Client: The target is large ribosomal subunit protein uL10, from the Parcubacteria group.

Target sequence: MLTKAEKQEILTALKEKVARQKAIVFADFKGMKVKDLTKLRREMKKNDCELKVAKKTLIAAVLKEKKISADVKKLEGEIVLGFGYQDEILPFKLMYEFAKGNENLKIRGGVMGLEVVDMVQAIALGQLPAKNELLTRLMVNALQGSLRKFIYALSQIKGQA

Starting minibinder: SFSDLSPEEQIAMYKQILRLNKLIMIILIRRIEEIEEEEAEGGLSEEEAEENAEEKREIRNQMRDIRKMNREIRRMMQ

Folding the sequences together gives this model.
């Protein structure tokens, strides 16, 4: 059980991170082993990103103060935040790639500045090319490829009915 | 295949593409702002300035293409 002082210290740290983010990924890490969480945290750190576990109620309070309308309390599971400080796409890519090899990590959504990113969009962002490749004309082709996977997935669900 | 989807499913997919394109536009705008901040600081070589101009031009072309795609998608949803 956290003391009031410890809770306030966590809030202060979260406020600073949210203030300087270019993007945040929300993921459910319920069932992840400590060694796997540590591996993900290390990979994020190498890439000027940051992984932070916090209670949904604390995350919600910070987002509300920063006028970000993401409803993290409604997200399923236990939430870990992936912060990107220099690159909007990289935290989504790192989390997506890790989730492919670890079924206990599930992408739930995110934030880009004030814009709320839902689960489908967070997964799509994770499948995009690196930011520098995105900034070329080839980005349109890579984006279409990612969206085609999404369209295909939806068509398979409906076709089963 | 997209053509196998119901009209309602097609509209839902179009809306998702519009939402993703909005996020991509944010990224592109931020990159132009970063370049312009770098230019305002000064100290760029002539080669660096030309590379920045080319990058901004390419980004603006991509933004124009995304706007055109969005207009086409909205027409298809009418």

Consultant: Every structure and effect on binding I describe is a computed prediction, not a laboratory measurement.

Client: Does the binder with Glu9→Leu hold the target less or more avidly than the starting design?

Consultant: Less avidly, by prediction, so the starting design stays. Glu9, in the binder's first helix, only grazes the target's Lys158, yet with leucine the binder cannot be placed reliably. Losing a negative charge near that lysine may matter, but so faint a contact explains little.

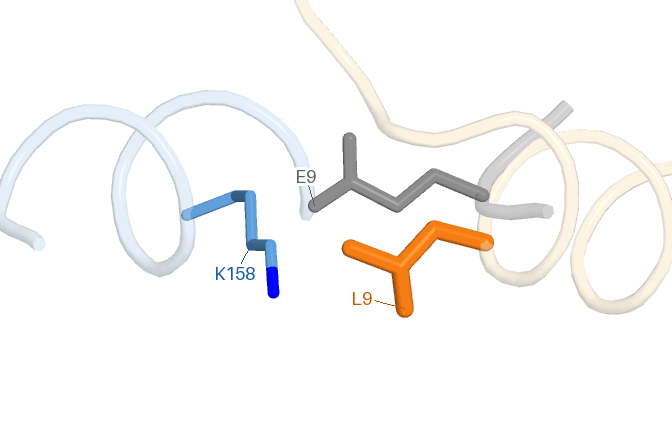
Glu9→Leu laid onto the earlier pose near target Lys158, with the old side chain gray, the new one orange and the target's residues blue. These views use one predicted model apiece and draw its polar contacts as dashes; the description keeps to bonds found in a majority of the models.

Client: Could Leu5→Tyr strengthen binding?

Consultant: No, predicted binding stays about level, and Leu5 remains. This binder loop residue has no consistent partner, and tyrosine merely brushes the target's Ser155, apparently too peripheral for its ring to help.

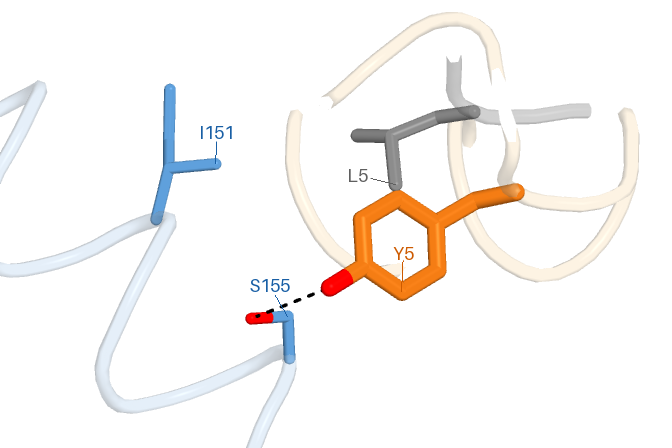
Leu5→Tyr beside target Ile151 and Ser155.

Client: Would switching to Leu23→Phe improve our hit?

Consultant: Yes, a large predicted improvement, and it is carried forward. In the first helix, Leu23 rests against the target's Met112, Glu115, Val117 and Gln121. Phenylalanine trades Glu115 for Leu125, suggesting that the larger ring reaches further across this mostly hydrophobic patch.

The binder also shifts: its Met13, Leu20 and Asn21 meet the target's Tyr152, Ser155 and Ile151 respectively, while polar links to target Gln121 and Asp118 disappear. The gain may owe as much to this repositioning as to the ring.

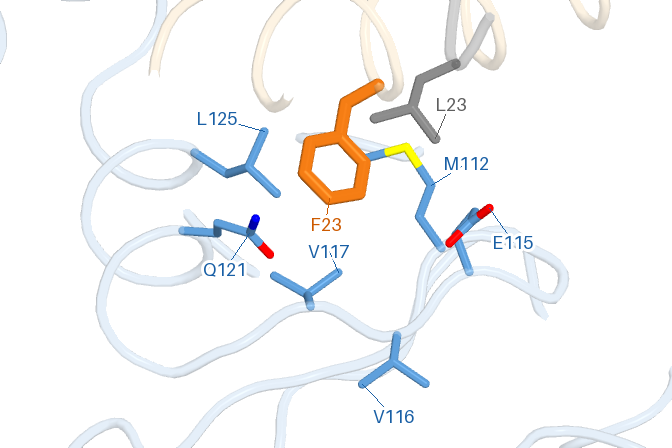
Leu23→Phe among target Met112, Glu115, Val117, Gln121 and Leu125.

Client: Assess whether Met13→His damages binding.

Consultant: It doesn't; predicted binding improves, making this the best design so far. Methionine in the first helix lies against the target's Tyr152, whereas histidine skims its Ser155 and Gln156. A more polar residue may suit those neighbours, though such light contacts hardly settle it. Elsewhere, binder Arg19 gains a hydrogen bond to target Gln121, and binder Glu34 loses its salt bridge to target Lys22.

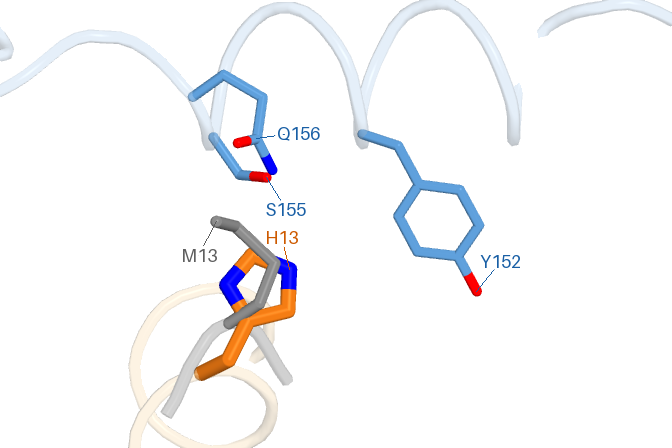
Met13→His near target Tyr152, Ser155 and Gln156.

Client: Does Leu20→Phe/Ile26→Thr retain, exceed or fall short of the binding of the best design so far?

Consultant: It is predicted to fall far short and is dropped. In the first helix, Leu20 sits against the target's Leu154 and Ser155, and Ile26 against the target's Met112 and Glu115. With both changed, no dependable bound arrangement emerges. The ring may crowd its site, or threonine may supply too little hydrophobic surface; the two effects cannot be separated.

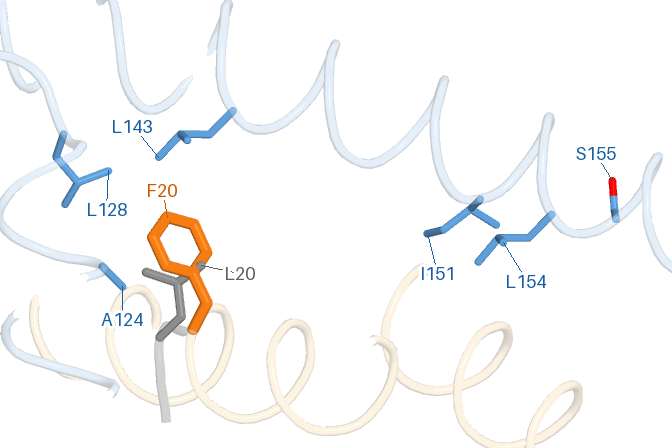
Leu20→Phe with target Ile151, Leu154, Ser155 and their neighbours.

Client: Does the Gln16→Glu design bind less or more avidly?

Consultant: About equally in the prediction, so Gln16 stays. Either side chain at this first-helix position only grazes the target's Ser155, and the added charge finds no evident partner.

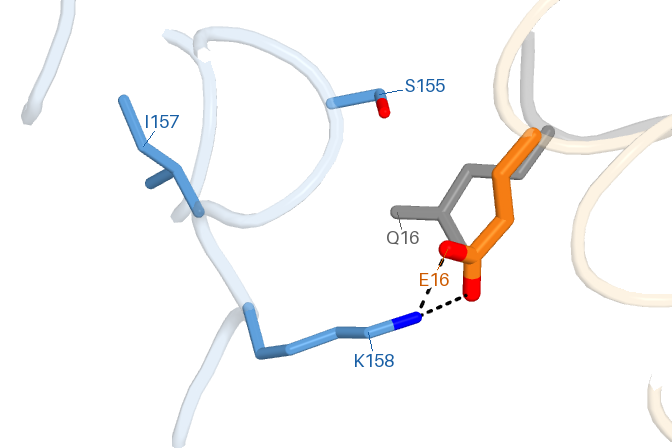
Gln16→Glu near target Ser155, Ile157 and Lys158.

Client: Could Gln16→Leu boost binding?

Consultant: No, it is expected to reduce binding and is not kept. Leucine loses the light touch on the target's Ser155, and binder Arg19 loses its hydrogen bond to target Gln121. Since glutamate is tolerated, the position seems to prefer a polar side chain.

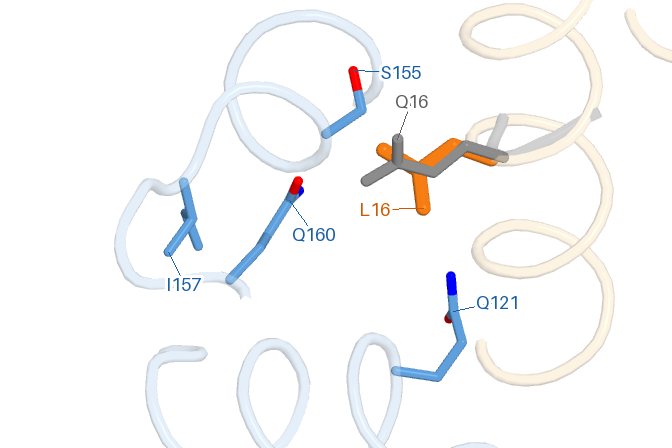
Gln16→Leu near target Gln121, Ser155, Ile157 and Gln160.

Client: Would adopting Phe23→Leu/Glu58→Met improve our hit?

Consultant: No, it is a lateral change by prediction, and neither is adopted. Leucine keeps the target's Gln121 and Leu125 but gives up its Met112 and Val117. In the binder's second helix, methionine settles against target Met139 and Leu143, which Glu58 scarcely reaches. A hydrophobic gain might offset a loss, or both substitutions might be nearly neutral.

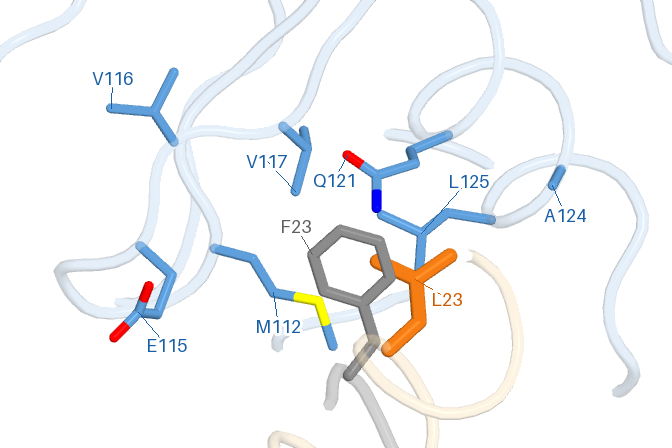
Phe23→Leu among target Met112, Val117, Gln121 and Leu125.

Client: Assess whether Ile26→Met/Arg31→Pro damages binding.

Consultant: It does; modelled binding suffers greatly, and the pair is discarded. Methionine preserves isoleucine's contacts with the target's Met112 and Glu115, but proline loses arginine's contact with target Leu135, and the binder moves. Proline lacks the backbone hydrogen that helices rely on, so distortion of the first helix is the likelier cause, though it is not isolated.

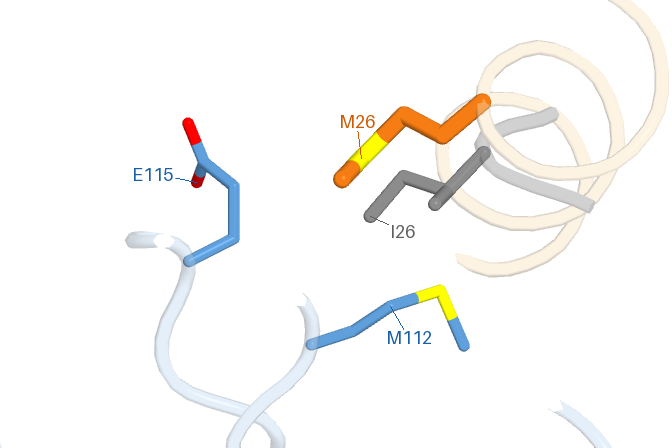
Ile26→Met beside target Met112 and Glu115.

Client: Does Phe23→Leu alone retain, exceed or fall short of the best design so far?

Consultant: It roughly retains the predicted binding, and Phe23 stays. Leucine again holds the target's Gln121 and Leu125 while releasing its Met112 and Val117, so it needs no compensation from binder Met58. The contacts do not explain why undoing a large gain costs so little. Perhaps the ring matters less once the binder carries His13.

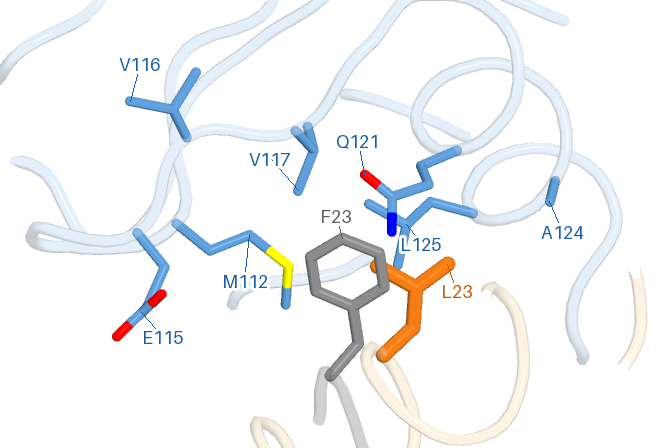
Phe23→Leu alone, with target Met112, Val117, Gln121 and Leu125.

Client: Does His13→Asn/Leu28→Met bind less or more avidly?

Consultant: Less avidly, as computed, so neither first-helix substitution stays. Asparagine forms a hydrogen bond to the target's Gln156, which histidine only skims, and methionine presses on target Leu138, which leucine only brushes. However, binder Arg19 loses its bond to target Gln121, and binder Gln62 leaves target Ala142. Closer local contacts need not improve the whole interface.

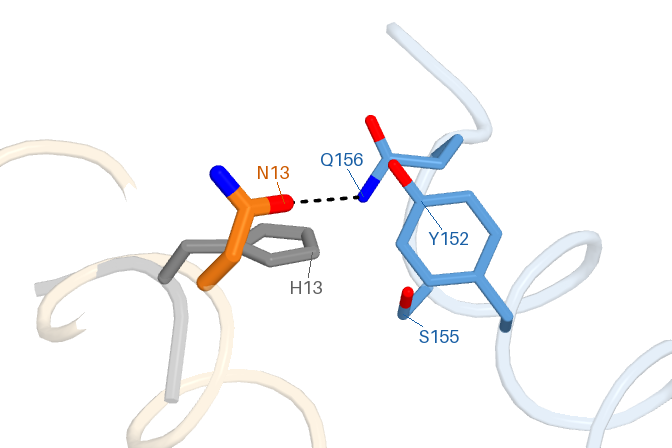
His13→Asn near target Tyr152, Ser155 and Gln156.

Client: Could Glu34→His/Met69→Pro strengthen binding?

Consultant: No, predicted binding drops sharply, and the pair is set aside. Binder Glu34 forms a salt bridge with the target's Lys131, though close to the like-charged target Glu88, while binder Met69 leans on target Arg148 and Ile151. Neither replacement keeps a lasting contact, and the binder shifts. The lost bridge, the lost packing and a proline within the second helix could each contribute.

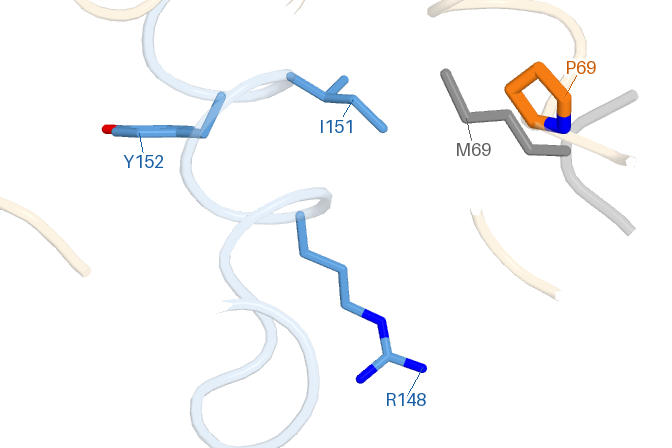
Met69→Pro beside target Arg148, Ile151 and Tyr152.

Client: Would switching to Phe23→His improve our hit?

Consultant: No, it is a large predicted setback, so Phe23 remains. Phenylalanine covers the target's Met112, Val117, Gln121 and Leu125; with histidine, the binder has no trustworthy placement. Because leucine is tolerated, this patch probably needs hydrophobicity more than a ring, and histidine is too polar.

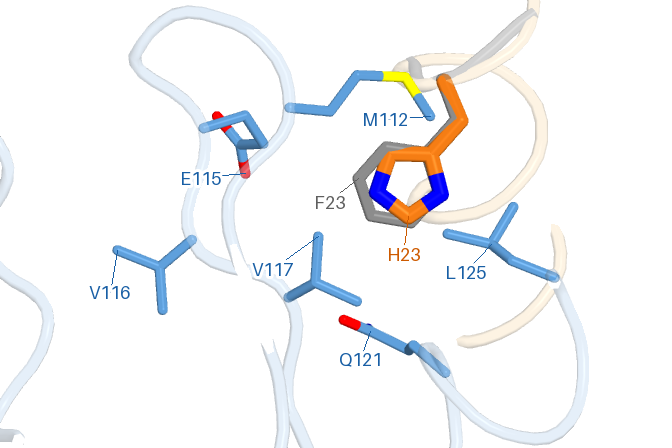
Phe23→His laid onto the earlier pose among target Met112, Val117, Gln121 and Leu125.

Client: Assess whether Arg30→Asn/Gln62→Ala damages binding.

Consultant: It doesn't; predicted binding improves, and both are carried forward. In the first helix, Arg30 forms a salt bridge with the target's Glu88 and a hydrogen bond to the backbone of target Lys22, but sits near that lysine's positive charge. Neutral asparagine hydrogen-bonds to Glu88 without that repulsion.

In the second helix, Gln62 rests on the target's Leu138 and Ala142, which alanine only grazes, and binder Glu55 and Ile59 now reach target Met139. Charge relief and a closer fit are both plausible, but neither substitution can take sole credit.

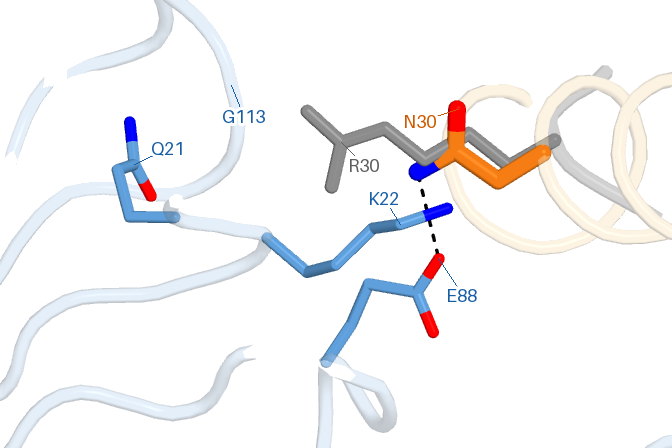
Arg30→Asn with target Gln21, Lys22, Glu88 and Gly113.

Client: Does Phe2→Arg/Glu58→Asp retain, exceed or fall short of that design's binding?

Consultant: It is expected to retain it, and neither is taken up. The binder's loop residue Phe2 just brushes the target's Tyr152, so little seems lost when arginine finds no partner. In the second helix, aspartate lies against target Met139 as glutamate does.

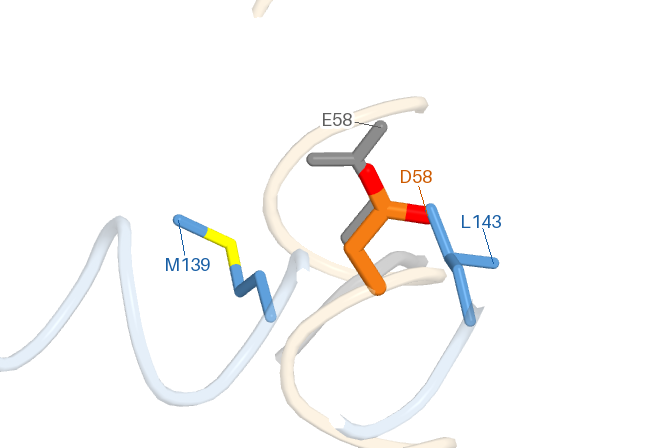
Glu58→Asp from the paired substitution, near target Met139 and Leu143.

Client: Does Glu58→Asp alone bind less or more avidly?

Consultant: About equally, by prediction, so Glu58 stays. The shorter side chain keeps the charge and still reaches the target's Met139, suggesting that its exact length matters little.

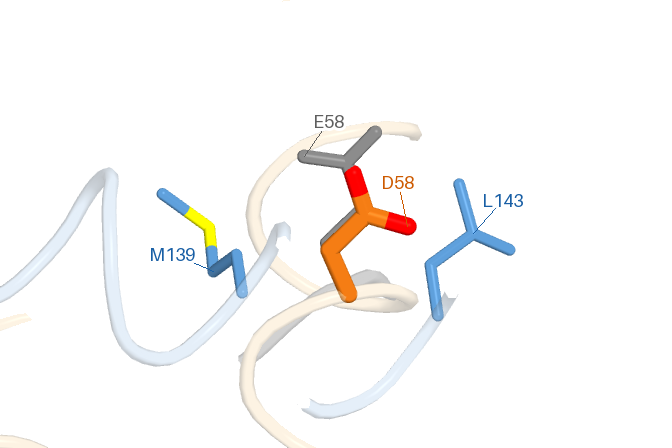
Glu58→Asp alone, beside target Met139 and Leu143.

Client: Could Arg19→Lys boost binding?

Consultant: No, modelled binding stays level, and Arg19 remains. From the first helix, either residue forms a salt bridge with the target's Glu115 and a hydrogen bond to the backbone of its Val116; lysine also touches target Gln121. A long, positive side chain appears sufficient.

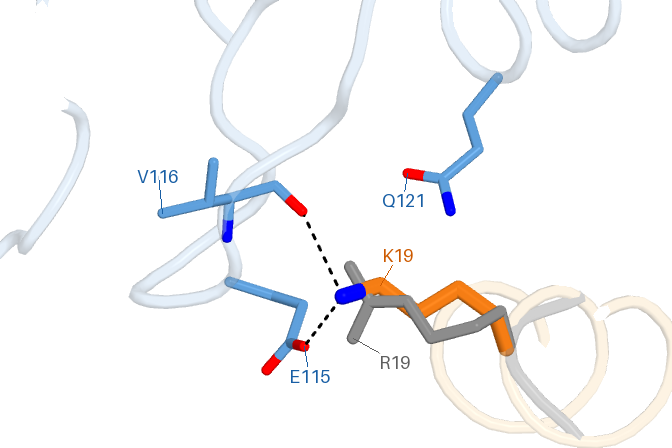
Arg19→Lys with target Glu115, Val116 and Gln121.

Client: Would adopting Gln16→Asn improve our hit?

Consultant: No, the prediction is a lateral change, so Gln16 stays. In the best design so far, glutamine hydrogen-bonds to the backbone of the target's Ser155, and the shorter amide does likewise. That fits the apparent preference for polar residues here.

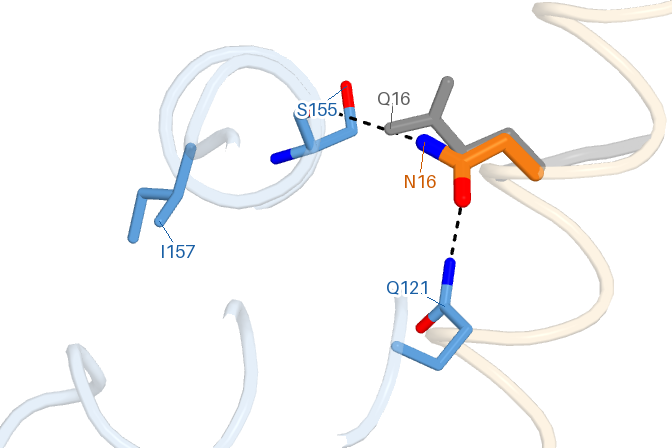
Gln16→Asn near target Gln121, Ser155 and Ile157.

Client: Which design is best overall?

Consultant: The one carrying Met13→His/Leu23→Phe/Arg30→Asn/Gln62→Ala. It is predicted to bind far better than the starting design, with a confidently modelled interface.

Final sequence: SFSDLSPEEQIAHYKQILRLNKFIMIILINRIEEIEEEEAEGGLSEEEAEENAEEKREIRNAMRDIRKMNREIRRMMQ

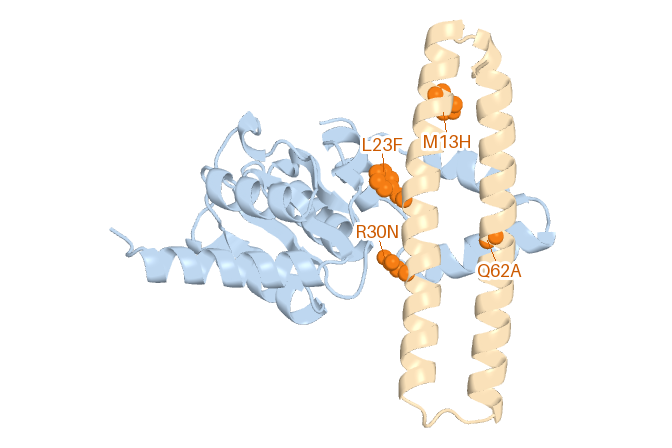
The whole final complex, with the target pale blue, the binder pale orange and side chains that differ from the start as orange spheres.

Client: What does this target want from a binder?

Consultant: The predictions favor a hydrophobic face on the first helix. Binder Phe23 covers the target's Met112, Val117 and Leu125, with leucine an acceptable alternative in a design carrying His13. Around it, binder Leu20 meets target Leu154, binder Ile24 meets target Leu138, and binder Ile26 and Ile27 share target Met112. From the second helix, Ile59 rests on target Met139, while binder Ile66 and Met69 cover target Ile151.

At the edges, they favor polar side chains: glutamine, asparagine or glutamate at binder position 16, and arginine or lysine at 19, facing target Glu115. Binder Lys22 and Glu72 add salt bridges to target Glu115 and Arg148 respectively. Histidine is preferred to methionine at binder position 13, and a neutral Asn30 together with a small Ala62 is preferred to the original pair.

They disfavor histidine at binder position 23 and leucine in place of Glu9 or Gln16. On the less certain evidence of paired substitutions, they also argue against proline in either helix, and against combining a bulkier residue at 20 with a smaller, polar one at 26.